Designing a minibinder for a RAMA domain-containing protein

This site mixes two kinds of chemistry: nonpolar and aromatic side chains that favor burial, and arginines and acids that need water or a polar partner. A binder has to accommodate both on one surface. The target is a RAMA domain-containing protein from Nocardiopsaceae, and the binder has 77 residues. Every structure and outcome here is computed, and nothing is measured.

Target sequence: MRRNTREFDTELRANGEIITLDGVSYQGRTVLEDGPDQFAPLERWAKGVAETLGEPVTWRALEKGDLAARGTVQPGPGAQNLRAL

Starting binder: MKLKKLSPLIKKLIRNFIDFISDLIESKRELLKRENDEKTKKELKELREFQKKLKKQLEKGTIPVGFQIYPSFFKVP

Structure prediction before any mutation:
Amino acid sequence: MRRNTREFDTELRANGEIITLDGVSYQGRTVLEDGPDQFAPLERWAKGVAETLGEPVTWRALEKGDLAARGTVQPGPGAQNLRAL
Amino acid sequence: MKLKKLSPLIKKLIRNFIDFISDLIESKRELLKRENDEKTKKELKELREFQKKLKKQLEKGTIPVGFQIYPSFFKVP
Repeated sequence: MRRNTREFDTELRANGEIITLDGVSYQGRTVLEDGPDQFAPLERWAKGVAETLGEPVTWRALEKGDLAARGTVQPGPGAQNLRAL
Repeated sequence: MKLKKLSPLIKKLIRNFIDFISDLIESKRELLKRENDEKTKKELKELREFQKKLKKQLEKGTIPVGFQIYPSFFKVP
């Protein structure tokens, strides 16, 4: 194998649904490097979104329709829920 | 193409996405250190160009209506 990468369909979710804001949907396709930190970029992005929205965010990575990985990140203690404002 | 003025909420979300693109760029740079691959070079160039466009739109305060965020490599229409 020349490259240790895999392609995933990715989603960020809040309240059980894919996040959609102003017509922007938080889903797409991501190529990630294999390894113990394969999903760290996705988790960091989800954390940034959670901090911005002030809501928990679940990230998911699917490979050909099968759930390969998921996680839920929380906003930090000082985060505001900007959607409520 | 119609442009939309960015709210403070959306600006922060675009910044979060720009940071995610930076992580992908770094991952591809690390791959190139191990194997000099022309496909990875092309993907890296396209990610850098896309990120540059997003940074410009963020500074101007506008973005095309209907823009969709994809966490993988994107081609801007």

In the starting model, the binder's first helix lies along the target, with L13, F17 and F20 facing target residues that include P41, W45, V49 and T52. Mutations always refer to the binder. Each candidate is compared with the parent, the best design so far.

1. Is the L13S candidate predicted to be better, worse or tied? Result: Far worse. The parent's L13 nestles among target L21, V49, T52 and L53, whereas serine yields no reliable model of the complex. It is probably too small and polar to fill this largely nonpolar pocket.

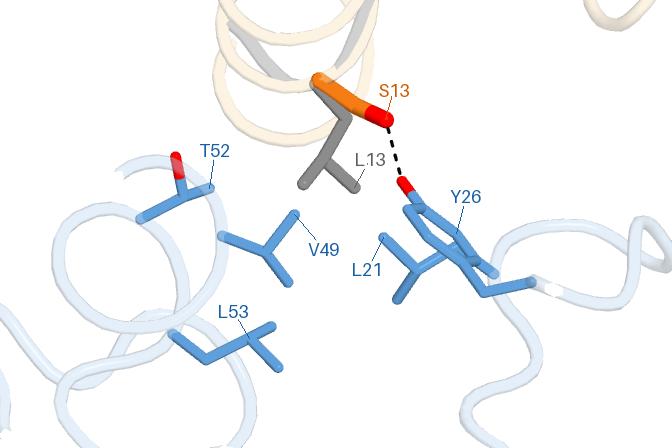
L13S near target L21, V49, T52 and L53, with the old side chain gray, the new one orange and target residues blue. Only one of the repeated predictions is pictured each time, with dashes for its possible hydrogen bonds; some don't hold up in repeat predictions, and the text doesn't count them.

2. If you try F20V, T40W, P71N and S72H, what do you anticipate for binding? Result: A large predicted decline. Binder F20 rests on target P41 and W45, but valine keeps only W45. Tryptophan at 40 gives up a hydrogen bond to target R3, and the binder shifts. Either loss may contribute.

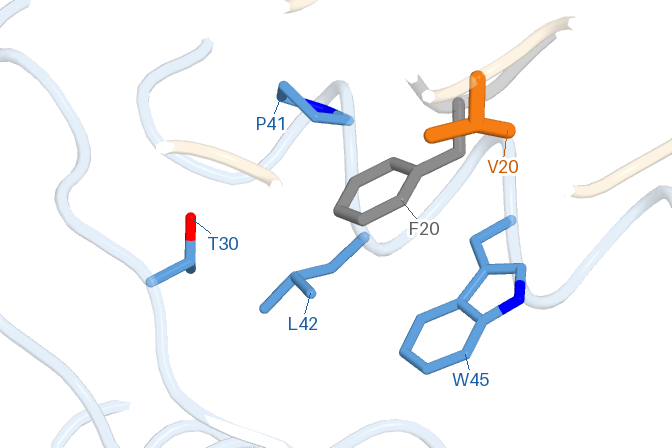
F20V beside target T30, P41, L42 and W45.

3. Which way does predicted affinity move with L13Q, E35K, K39R and Y70W? Result: Sharply downward. Binder Q13 stays in the pocket and hydrogen-bonds to target Y26, while W70 reaches target V24 and W45. Burying a polar amide may cost more than these contacts repay, although its effect is not isolated.

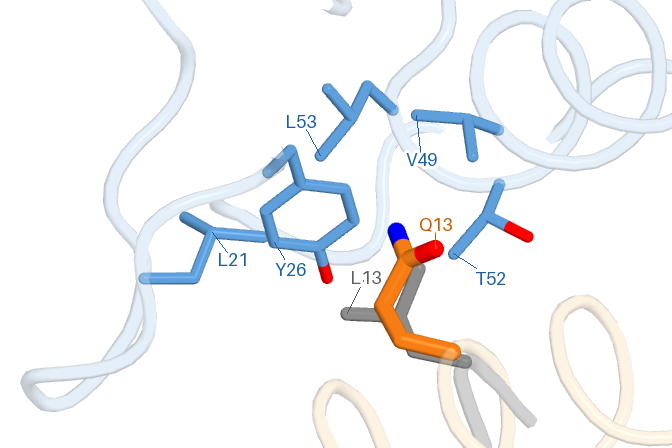
L13Q among target L21, Y26, V49, T52 and L53.

4. Will K12F, D37R, K39M and E43N let the binder engage more strongly? Result: No, less strongly in the prediction. Binder F12 adds contact with target L82, but D37 and E43 both surrender salt bridges to target R3, and the new R37 sits near target R2. Poorer charge matching is a plausible cause.

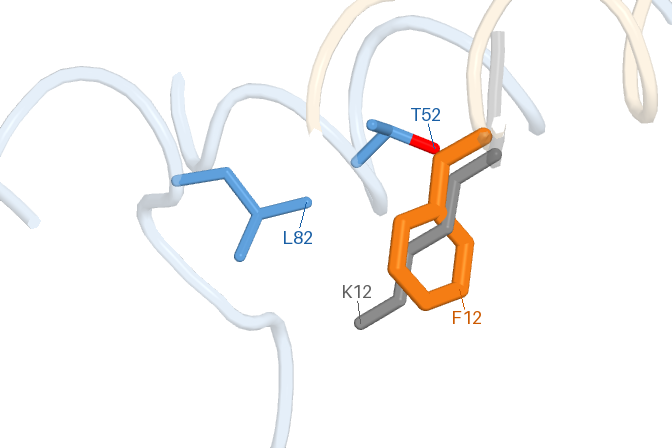
K12F beside target T52 and L82.

5. Is the candidate with K12Q, S27G, F74G and K75M predicted to be better, worse or tied? Result: Better. Binder Q12 keeps target T52 and adds L82, while M75 meets target R29. Neither glycine makes lasting contact. Elsewhere, binder L13 gains a backbone hydrogen bond with target Y26, suggesting a snugger fit. No mutation can be credited alone, and all four enter the new parent.

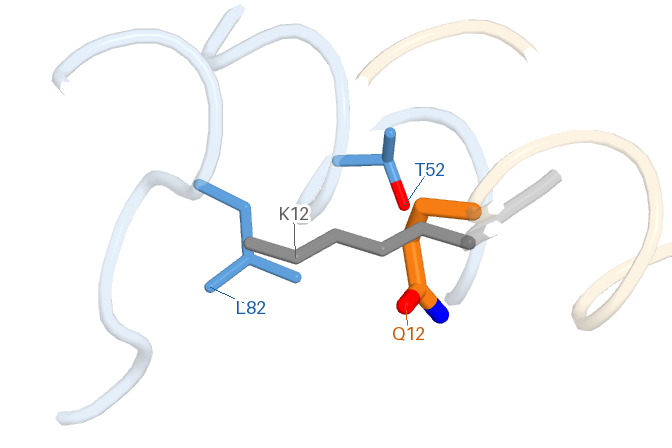
K12Q beside target T52 and L82.

6. What do you expect from L9I, L24F, E35N and I63V? Result: A steep predicted decline. No trustworthy binding arrangement emerges. The replaced residues at most graze the target, so their contacts explain little. Crowding by phenylalanine near target T30, or disturbed packing within the binder, is possible.

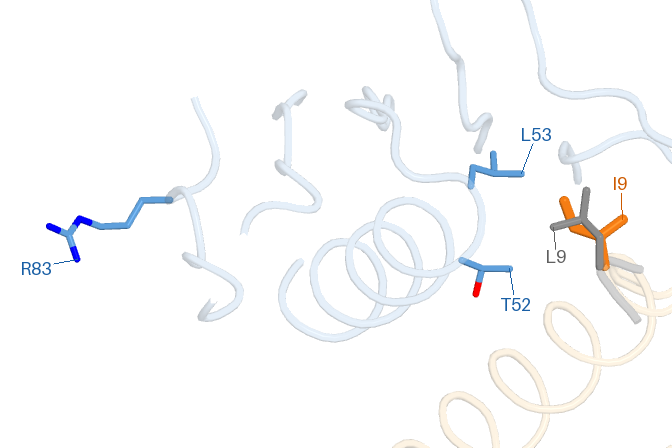
L9I near target T52, L53 and R83.

7. Where does predicted affinity go with P77Q? Result: It stays about level. Neither side chain at the binder's last position makes sustained contact with the target, which probably explains the tie. The parent keeps proline.

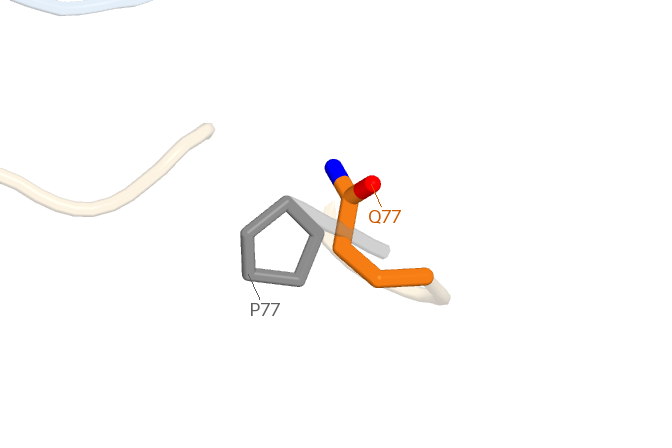
P77Q, with the old binder laid onto the new pose and no target residue near enough to draw.

8. Will L13Y, I14L, D23N and K28P strengthen binding? Result: No, it is predicted to be much weaker. Binder Y13 still occupies the pocket, but the backbone hydrogen bond with target Y26 disappears. N23 loses the salt bridge to target R44, and proline at 28 may distort the first helix. Any of these could matter.

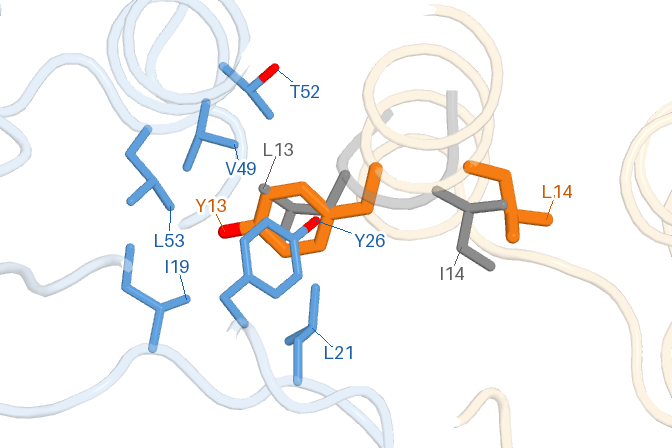
L13Y and I14L near target L21, Y26, V49, T52 and L53.

9. Would you label K4R, L13T, F17L and F67V better, worse or tied? Result: Far worse, by prediction. The complex cannot be modelled with confidence. Threonine makes the pocket residue smaller and more polar, while leucine removes the ring lying against target Y26 and W45. Neighboring anchors probably weaken together.

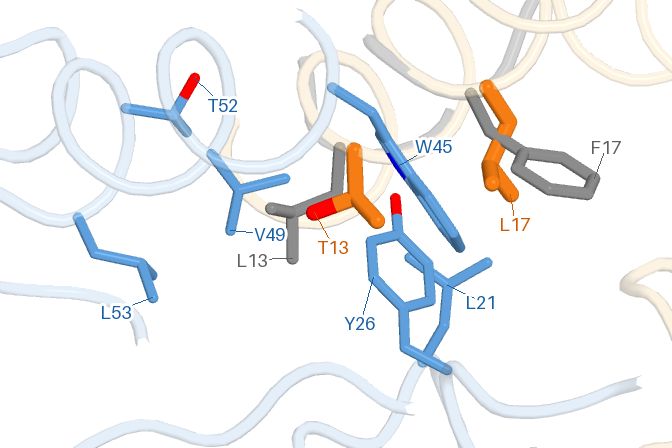
L13T and F17L, laid onto the earlier design's pose, near target L21, Y26, W45, V49 and T52.

10. If you try L9K, F20R, E43Q and F67Y, what should happen to binding? Result: A large predicted drop. No dependable pose appears. Binder F20 covers target P41, L42 and W45 in the parent, whereas the other replaced residues only brush the target. A charge on that nonpolar patch is the leading suspect.

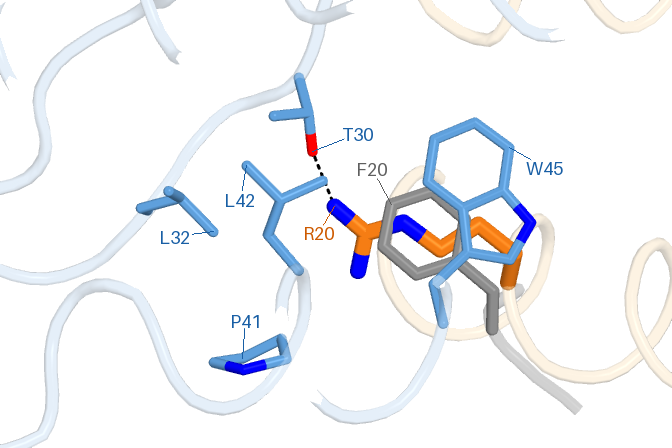
F20R near target T30, L32, P41, L42 and W45.

11. Which direction does predicted affinity take with F17E? Result: Steeply downward. Binder F17 leans on target Y26 and W45, and glutamate alone is enough to leave the binder without a credible pose. It likely sacrifices aromatic packing and brings a charge that is costly to bury.

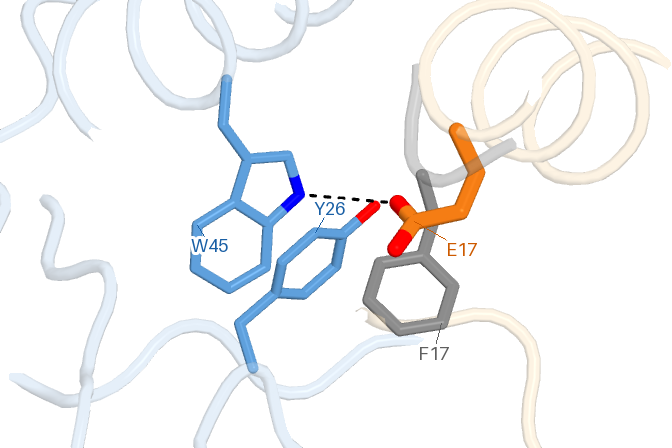
F17E beside target Y26 and W45.

12. Will Q12H, F20W, E35Q and P71D tighten binding? Result: No, the prediction is for much weaker binding. Again the model cannot place the binder reliably. Tryptophan is aromatic but may be too bulky beside target P41, L42 and W45. The mutations at 12 and 71 also alter contacting residues, so the cause is uncertain.

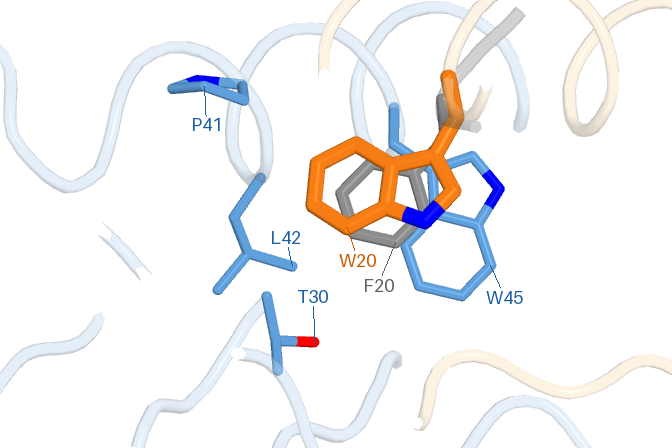
F20W near target T30, P41, L42 and W45.

13. Do L9H, G27E, L31Y and R34D make a better, worse or tied candidate? Result: Worse in the prediction. Binder H9 reaches target R83, and Y31 hydrogen-bonds to the backbone of target M1. However, D34 loses the salt bridge to target E33, and E27 brings negative charge near that same acid. These costs may outweigh the gains.

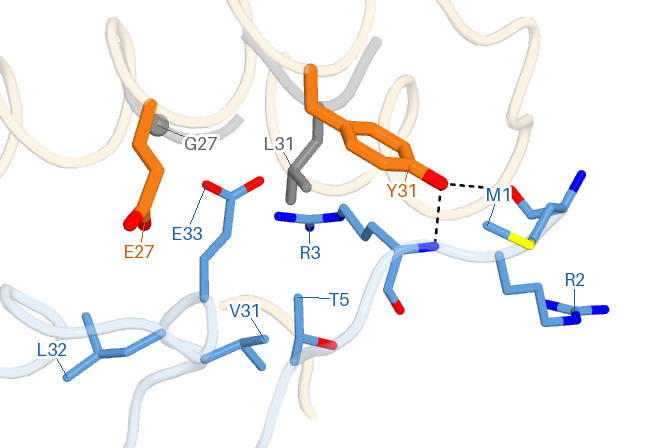
L31Y and G27E near target M1, R3, T5 and E33.

14. What do you anticipate from R34P, E35K, D37Q and I69V? Result: A predicted decline. Valine at 69 preserves contact with target L21. Proline at 34 removes the salt bridge to target E33 and may unsettle the helix end, and the backbone hydrogen bond between binder L13 and target Y26 also goes.

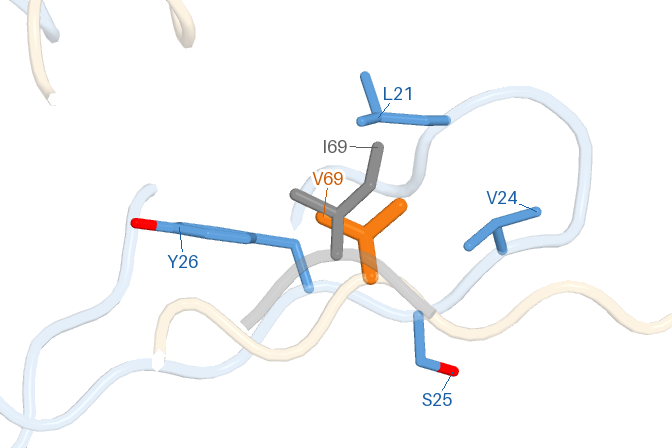
I69V near target L21, V24, S25 and Y26.

15. How does predicted affinity move with I10M, N16D, F67Y and Y70F? Result: Upward. Binder Y70 has no lasting contact in the parent, but F70 settles against target V24, Y26 and W45, and binder F73 gains target T30 and W45. D16 preserves the hydrogen bond to target T52, while position 10 trades target L21 for D22. The added aromatic packing is an attractive but unproven explanation. All four mutations carry forward.

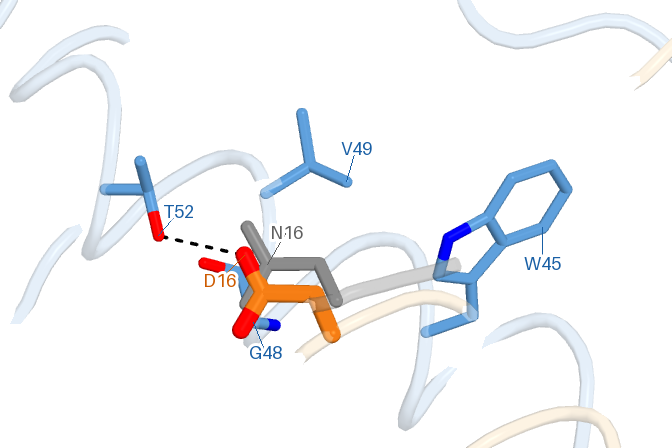
N16D near target W45, G48, V49 and T52.

16. Will D16N, K39E, F70S and P71F let the binder hold more firmly? Result: No, less firmly, as modelled. Asparagine at 16 makes the same contacts as aspartate. Serine at 70 abandons target V24, Y26 and W45, and although binder F71 reaches target Q27 and W45, it apparently does not compensate.

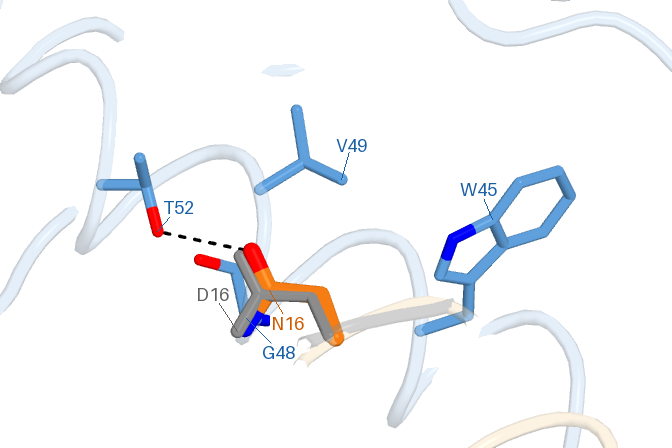
D16N near target W45, G48, V49 and T52.

17. Is L31S predicted to be better, worse or tied? Result: Better. Serine keeps leucine's contact with target E33 and adds a hydrogen bond to target R3. Binder K28 also comes to rest on target E33, although binder F73 loses its contacts. A small hydroxyl group seems to suit this charged edge. This candidate becomes the parent.

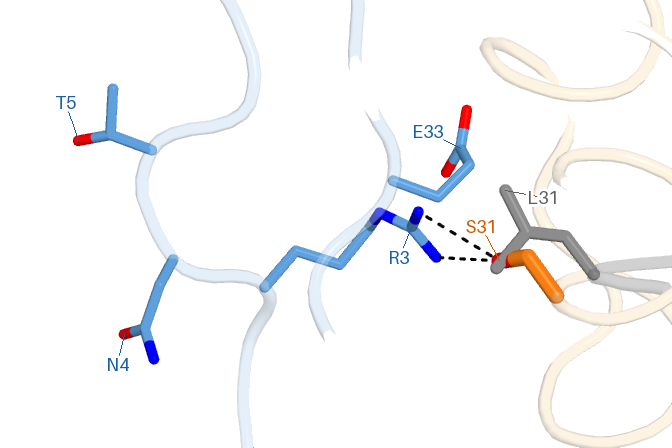
L31S near target R3, N4, T5 and E33.

18. If you try S31E, K39R, I69K and P77R, what do you expect? Result: A large predicted decline. Binder E31 loses the hydrogen bond to target R3, R39 loses a salt bridge to target E7, and K69 leaves target V24. The salt bridge from binder K28 to target E33 also breaks. The damage may well be shared.

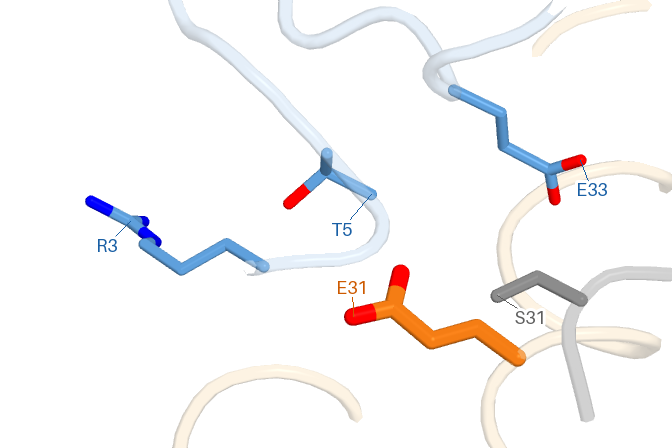
S31E near target R3, T5 and E33.

The best design is candidate 17, which has a confidently modelled interface and is predicted to bind far better than the start. It carries I10M, K12Q, N16D, S27G, L31S, F67Y, Y70F, F74G and K75M.

Final binder: MKLKKLSPLMKQLIRDFIDFISDLIEGKRESLKRENDEKTKKELKELREFQKKLKKQLEKGTIPVGYQIFPSFGMVP

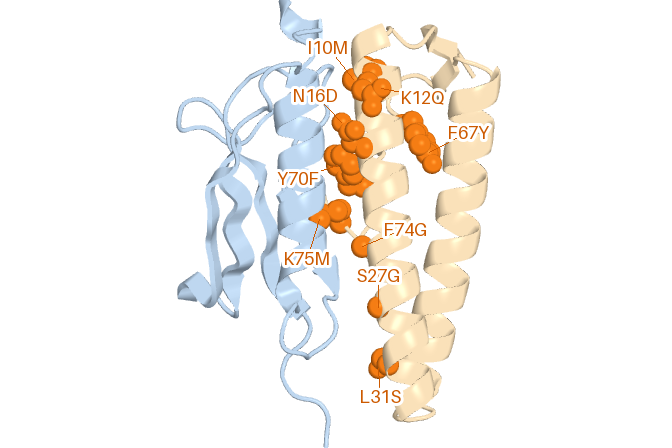
The final complex, with the target pale blue, the binder pale orange and side chains that differ from the start shown as orange spheres.

The predictions favor a nonpolar core on the binder's first helix: leucine at 13 against target V49 and T52, phenylalanine at 17 against target W45, and phenylalanine at 20 over target P41 and W45. Single mutations support positions 13 and 17, while the evidence for 20 comes from combinations. Phenylalanine at binder position 70 appears to extend this core across target V24, Y26 and W45.

Around the core, the models favor matched polar groups: serine at binder position 31 for target R3, and aspartate or asparagine at 16 for target T52. The best design also pairs binder K4, D23, K28, K39 and E43 with target D22, R44, E33, E7 and R6 respectively, though these salt bridges are not tested singly. The predictions argue against small, polar or charged replacements in the core and, more tentatively, against larger rings at 13 or 20, prolines in the first helix and added negative charge beside target E33.